Recognition of a putative pterin-4-alpha-carbinolamine dehydratase by a nanobody

The surface covered by this nanobody lay mainly along the C-terminal helix of its target, a putative pterin-4-alpha-carbinolamine dehydratase, and spread onto neighbouring helices and loops. It mixed exposed hydrophobic side chains with acidic and other polar groups. Every statement about binding here rests on a computed assessment of a predicted structure, and nothing was measured.

Target sequence: MPDLLSDGEIEKALKGMDGWSHDDVYHWLFKDFSFDNFGSAVTFVNRIAEIAEEMNHHPDILIFAYSSVKITTTTHDANGITNKDIALAESIEILISG

Starting nanobody sequence: EVQLVESGGGVVQPGRSLRLSCAASGFTISDDSMHWVRQAPGKGLEWIGNIMSTGETYYNPSLKSLVTISRDDSTNTLYLQMNSLRAEDTAIYYCARLNYDSGRSAYWGKGTLVTVSS

Residues are numbered sequentially along each chain, not by an antibody scheme, and belong to the binder unless marked as the target's. In the starting model, CDR1 met target E90, CDR2 lay near target N83, and CDR3 reached across target I94 toward target G16 and M17. The framework also took part, with V37, L45, W47 and W108 lying against largely nonpolar surface. The starting sequence served as the first working design.

Trial 1 combined M52->L and E56->D in CDR2. M52 had rested against target N83 and I86, and E56 had hydrogen-bonded to target N83. The variant was predicted to engage the target far less strongly than the working design did. It could not be placed reliably on the target, so the effects of branching one side chain and shortening the other remained unexplained.

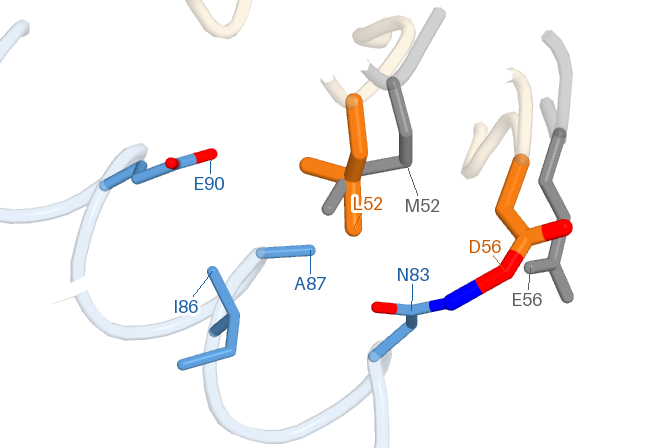
M52->L and E56->D beside target N83, I86, A87 and E90, with old side chains in gray, new ones in orange and target residues in blue. These views use one predicted model apiece and draw its polar contacts as dashes; some don't hold up in repeat predictions, and the text doesn't count them.

Trial 2 made H35->S in CDR1 and Y100->L in CDR3. H35 had hydrogen-bonded to target E90 and leaned on target I94, while Y100 had covered target G16. With these mutations, predicted binding would be severely compromised. No dependable arrangement emerged. Serine may have been too short to do the histidine's work, and leucine lacked the flat ring that can lie against a glycine.

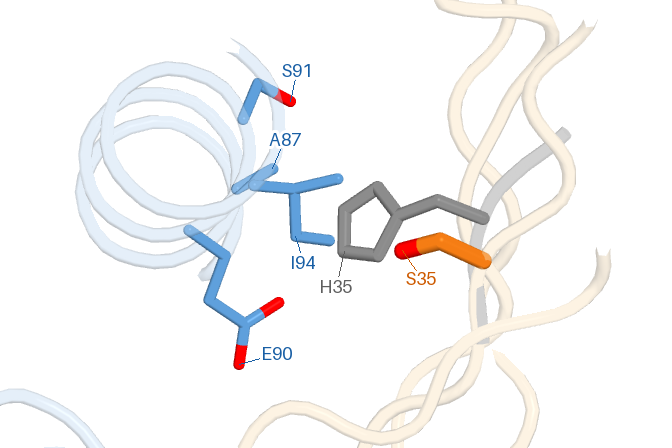
H35->S with target A87, E90, S91 and I94.

Trial 3 introduced N50->W and E56->L in CDR2, where N50 had grazed target A87 and E56 had bonded to target N83. The computed outcome was a binder likely far looser than the working design. Its position was uncertain, but the indole may have crowded the helix, and the leucine side chain could form no hydrogen bond.

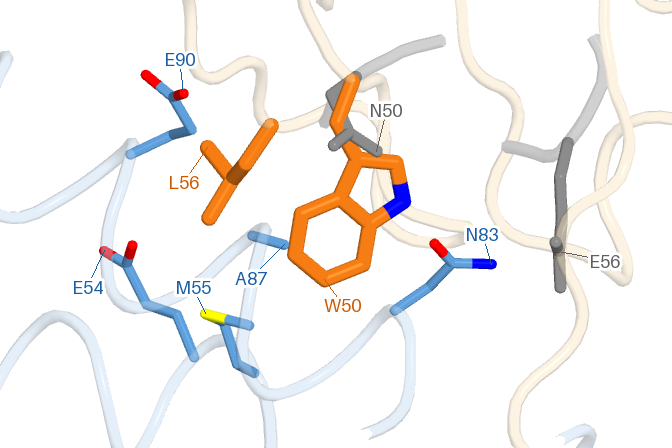
N50->W and E56->L with target E54, M55, N83, A87 and E90.

Trial 4 paired S33->G in CDR1 with E56->D. The original side chains had hydrogen-bonded to target E90 and N83, respectively. This variant was expected to engage the target much more weakly than the working design did, and it gave no trustworthy model of the complex. Glycine removed a hydroxyl suited to the target's carboxylate, a plausible cost that was not tested alone.

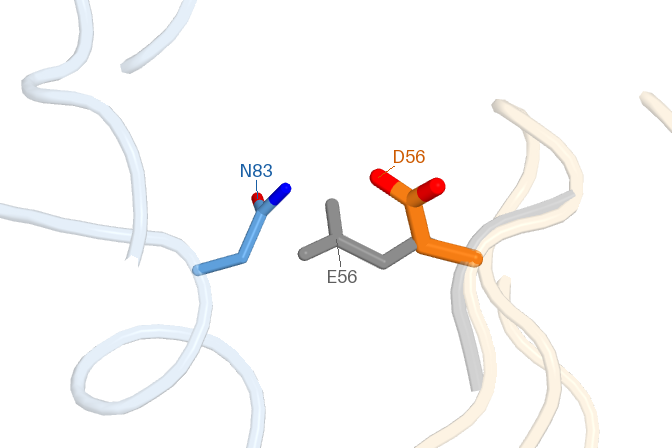
E56->D near target N83, with the variant laid onto the earlier design's pose.

Trial 5 made T54->L and Y58->P in CDR2 and L98->D in CDR3. T54 had brushed target N83, Y58 had lain against target N83 and K84, and L98 had sat among target M17, E90, E93 and I94. Binding, as modelled, would probably be badly impaired by this set. The new contacts could not be established. Aspartate would bring negative charge into a partly hydrophobic site flanked by glutamates, and proline could distort the CDR2 strand.

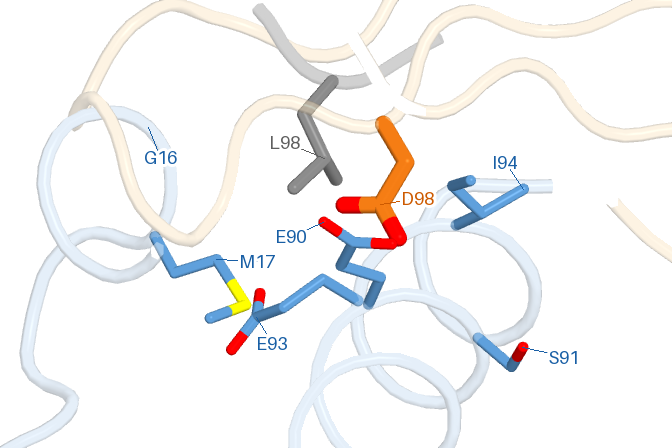
L98->D among target M17, E90, E93 and I94, with the variant superimposed on the earlier design's pose.

Trial 6 combined H35->R with A96->V at the base of CDR3. H35 had spanned target E90 and I94, and A96 had only just reached target I94. The prediction was a far looser binder than the working design, with no settled position on the target. Although arginine can pair with glutamate, one or both larger side chains may have lacked room against the helix.

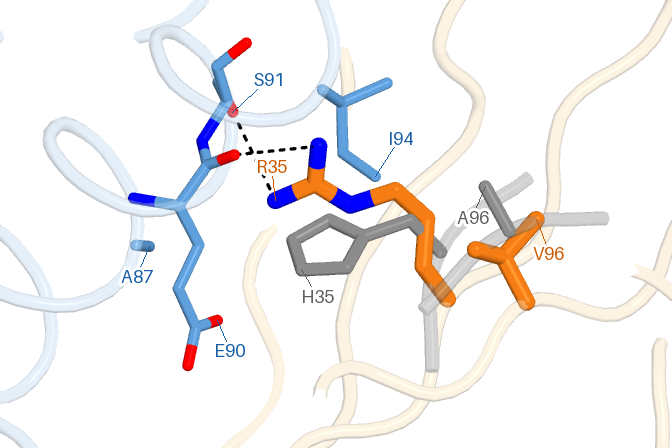
H35->R and A96->V with target A87, E90, S91 and I94.

Trial 7 made D32->H, M52->F and L98->V. D32, in CDR1, had no lasting target contact, M52 had touched target N83 and I86, and L98 had touched target M17, E90, E93 and I94. The variant was predicted to engage the target more strongly than the working design did, and all three mutations were carried forward. H32 remained without a steady partner, F52 lay against target N83 and A87, and V98 kept the leucine's partners except target E93. Nearby, Y58 left target N83 for target M55 and A87 and hydrogen-bonded to the backbone of that methionine. A compact valine and a flat ring may have let the loops settle more closely, although no single mutation could be credited.

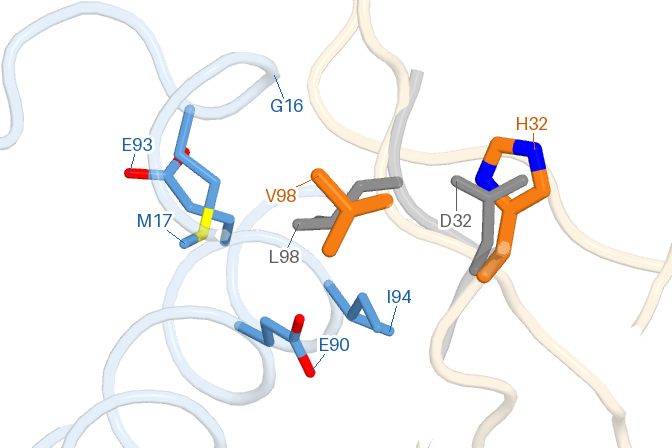
L98->V and D32->H, shown with target G16, M17, E90, E93 and I94.

Trial 8 applied F52->T, V98->I and N99->H to this new working design. F52 had covered target N83 and A87, V98 had met target M17, E90 and I94, and N99 in CDR3 had skimmed target G16. With these changes, binding would be expected to suffer greatly. The complex was too uncertain to interpret in detail, though added bulk in CDR3 or lost packing in CDR2 could have contributed.

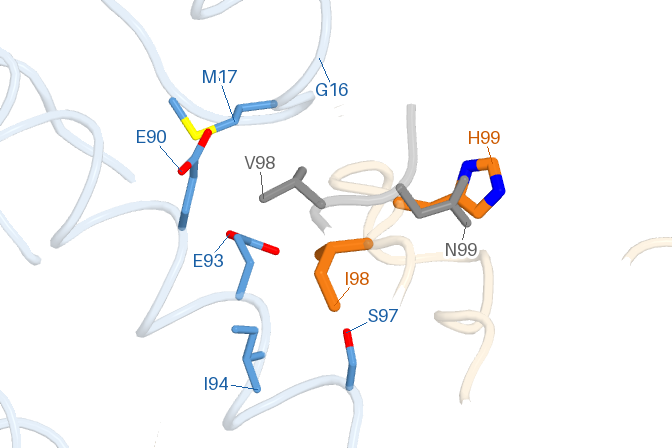
V98->I and N99->H with target G16, M17, E90, E93, I94 and S97.

Trial 9 made F52->N and V98->T, replacing the ring over target N83 and A87 and the valine against target M17, E90 and I94. The computed result was a binder likely looser than the working design. N52 hydrogen-bonded to target N83, E56 gained packing there, and T98 kept the valine's neighbours, but L45 lost its backbone hydrogen bond with target R47. Threonine resembles valine in shape, so placing its hydroxyl among nonpolar groups was one possible cost.

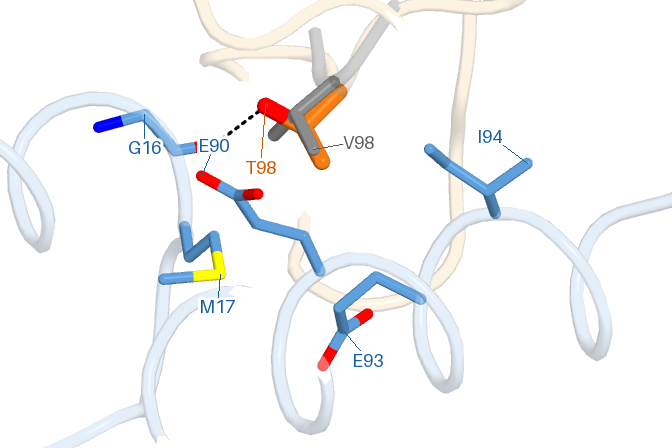
V98->T with target G16, M17, E90, E93 and I94.

Trial 10 introduced I29->F in CDR1 and T54->R in CDR2, neither position being in steady contact with the target. The variant was predicted to engage the target about as strongly as the working design did, and it was not adopted. Neither new side chain found a partner. W47 gained contact with target L95 and F52 with target I86, while Y58 returned to target N83 and gave up target M55 and A87. These gains and losses may have cancelled.

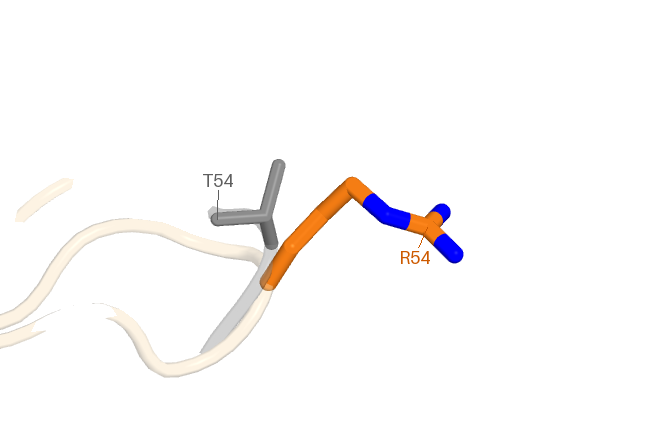
T54->R, with no target residue close enough to be drawn.

Trial 11 changed CDR3 through V98->M, S102->R and S105->M. V98 had sat against target M17, E90 and I94, S102 had grazed target D18, and S105 had rested on target E93. Were these mutations made, predicted binding would be heavily compromised. M98 kept the valine's contacts and added target E93, M105 stayed on that glutamate, and R102 had no stable partner. The contacts did not explain so large a loss.

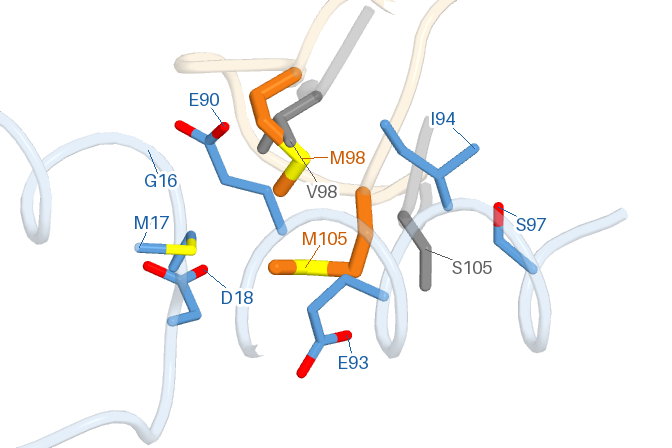
V98->M and S105->M with target M17, D18, E90, E93, I94 and S97.

Trial 12 made S33->F, Y58->F and S102->D. S33 had bonded to target E90, and S102 had lightly touched target D18. Y58 had bonded to the backbone of target M55 while lying against target M55, K84 and A87. The forecast was a much looser binder than the working design, and no reliable geometry was obtained. Both phenylalanines lacked the hydroxyl of the residues they replaced, and D102 may have been repelled by target D18.

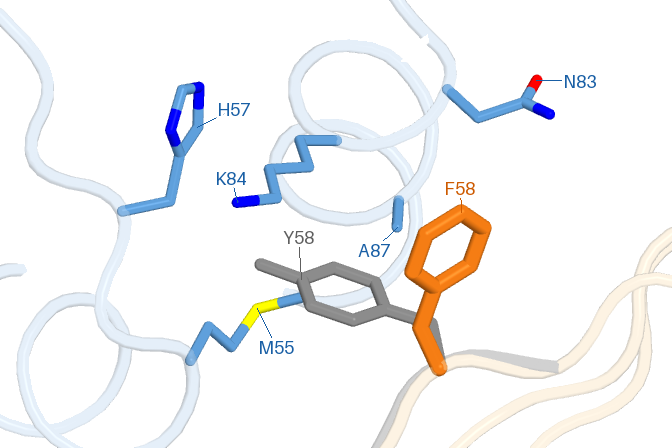
Y58->F near target M55, H57, N83, K84 and A87, with the variant overlaid on the earlier design's pose.

Trial 13 paired E56->D with N99->D. E56 had hydrogen-bonded to target N83, and N99 had made glancing contact with target G16. In the prediction, this variant engaged the target about as strongly as the working design, which was retained. D56 now scarcely reached target N83, D99 stayed at the margin, and Y100 gained contact with target M17. The bond from position 56 thus seemed dispensable, casting suspicion on M52->L and S33->G in trials 1 and 4, although those were made in a different background.

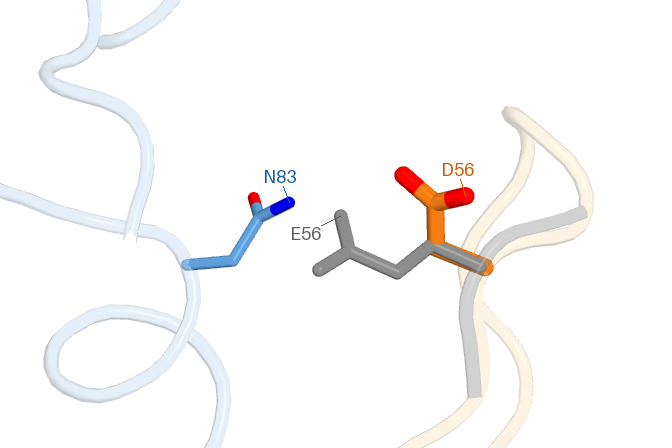
E56->D beside target N83.

Trial 14 made S33->L and E56->I, replacing the hydrogen-bonding partners of target E90 and N83 with hydrocarbon. With this pair, modelled binding would probably be greatly weakened. The binder could not be positioned with confidence. Every variant lacking S33 had now fared badly, suggesting that target E90 favored a small hydrogen-bond donor there, though other mutations were always present.

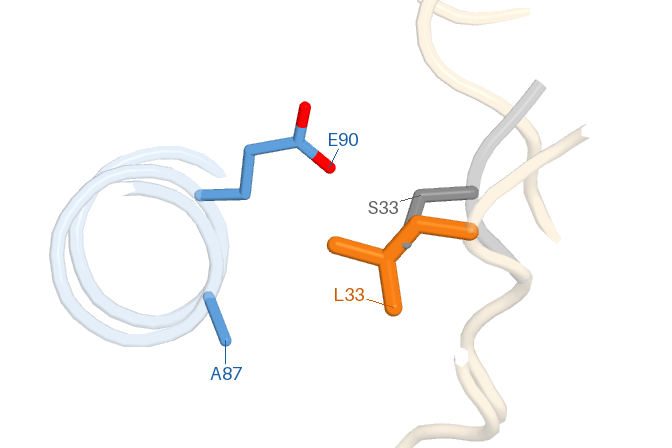
S33->L with target A87 and E90.

Trial 15 combined M34->L in CDR1 with N99->G. M34 had no persistent target contact, and N99 had only brushed target G16. The predicted outcome was a binder likely tighter than the working design, and both mutations were carried forward. L34 likewise made no steady contact and G99 still only brushed target G16, so the contacts offered no explanation. Altered packing within the nanobody or greater backbone freedom in CDR3 might have helped indirectly.

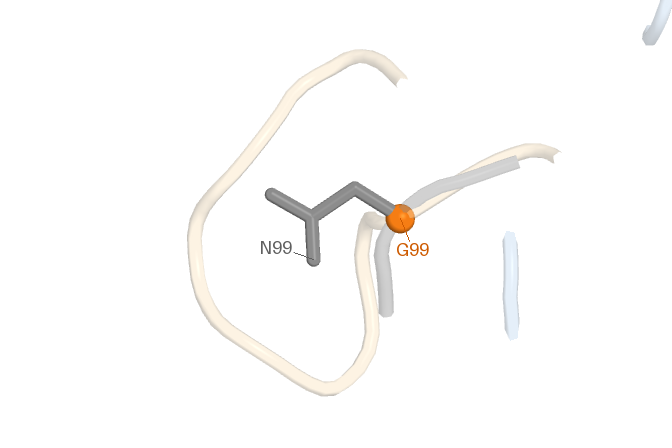
N99->G, with no target residue near enough to appear.

Trial 16 made H35->W, F52->Q and Y100->E in the updated working design. H35 had engaged target E90 and I94, and F52 had covered target N83 and A87. Y100 had lain across target G16, M17 and D18, with a backbone-to-backbone hydrogen bond to the glycine. The variant was predicted to engage the target far less strongly than the working design did. W35 still bonded to target E90 and spread onto target A87 and S91, and Q52 bonded to target N83, but E100 hardly reached target G16. The backbone hydrogen bonds linking L45 to target R47 and W47 to target E54 disappeared, and binder E46 came near the like charge of target E54. The bulky indole may have displaced the framework, while loss of the tyrosine probably uncovered the target loop.

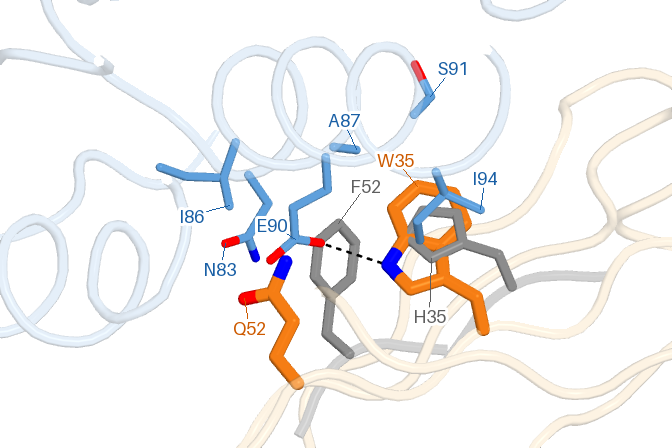
H35->W and F52->Q with target N83, I86, A87, E90, S91 and I94.

Trial 17 introduced E56->Q and Y58->W. E56 had bonded to target N83, and Y58 had fitted among target M55, K84 and A87, bonding to the methionine's backbone. If these mutations were made, binding would be expected to weaken. Q56 made only slight contact with target N83, and W58 retained only target K84. Y100 gained target K15, but binder E46 again approached target E54. Tryptophan may have fitted this site less well than tyrosine.

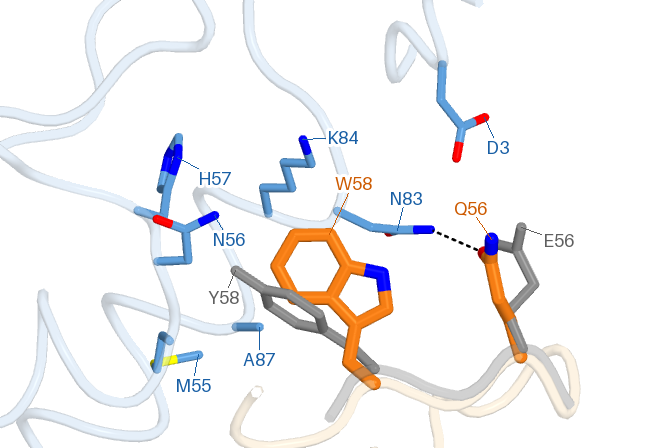
Y58->W and E56->Q with target M55, N56, H57, N83, K84 and A87.

Trial 18 paired F52->N with E56->D, replacing the ring on target N83 and A87 and the glutamate bonded to target N83. The computed outcome was a binder likely on par with the working design, which stayed unchanged. N52 hydrogen-bonded to target N83, while D56 lay near the like charge of target D3. L45 lost contact with target G98, and W108 lost a hydrogen bond to target S97. The asparagine's bond may have made up for the missing ring, and its tolerance here pointed to V98->T as the likelier liability in trial 9.

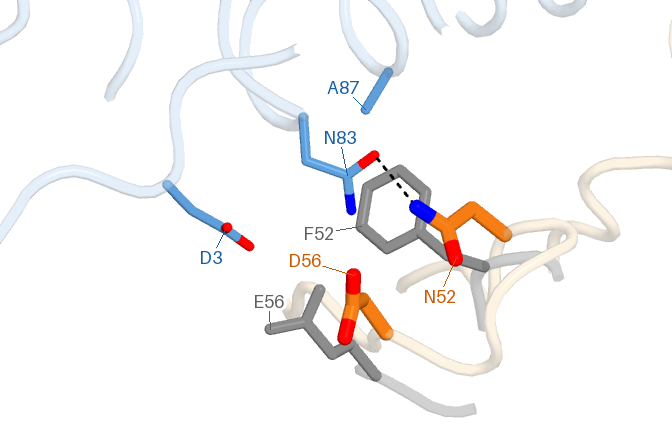
F52->N and E56->D with target D3, N83 and A87.

The best design overall was the one from trial 15, carrying D32->H, M34->L, M52->F, L98->V and N99->G. It was predicted to bind far better than the starting nanobody, and its interface was modelled with moderate confidence.

Final nanobody sequence: EVQLVESGGGVVQPGRSLRLSCAASGFTISDHSLHWVRQAPGKGLEWIGNIFSTGETYYNPSLKSLVTISRDDSTNTLYLQMNSLRAEDTAIYYCARVGYDSGRSAYWGKGTLVTVSS

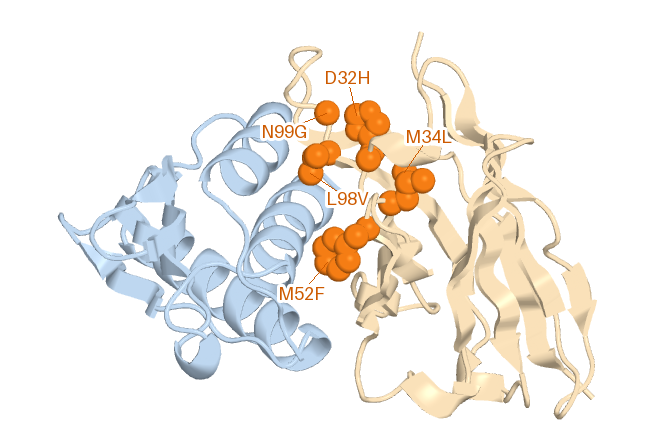
The whole final complex, with the target in pale blue, the binder in pale orange and the side chains that differ from the start as orange spheres.

Because mutations always came in groups, the preferences at single positions remained inferences. The predictions favored modestly sized hydrogen-bond donors, S33 and H35, facing target E90, and a compact nonpolar V98 against target M17 and I94. They favored tyrosines on either flank, Y58 by target M55 and K84 and Y100 over target G16 to D18. The framework residues V37, L45, W47 and W108, never varied, supplied a hydrophobic face for target M55, I94 and L95, along with backbone hydrogen bonds to target R47 and E54.

There was more latitude near target N83, where position 52 accepted phenylalanine or asparagine and position 56 either acidic residue, and at position 99, where the best design had glycine. The predictions disfavored designs that replaced S33, H35 or either flanking tyrosine, put an aliphatic residue at position 56, or gave position 98 a charge, a hydroxyl or more bulk than valine.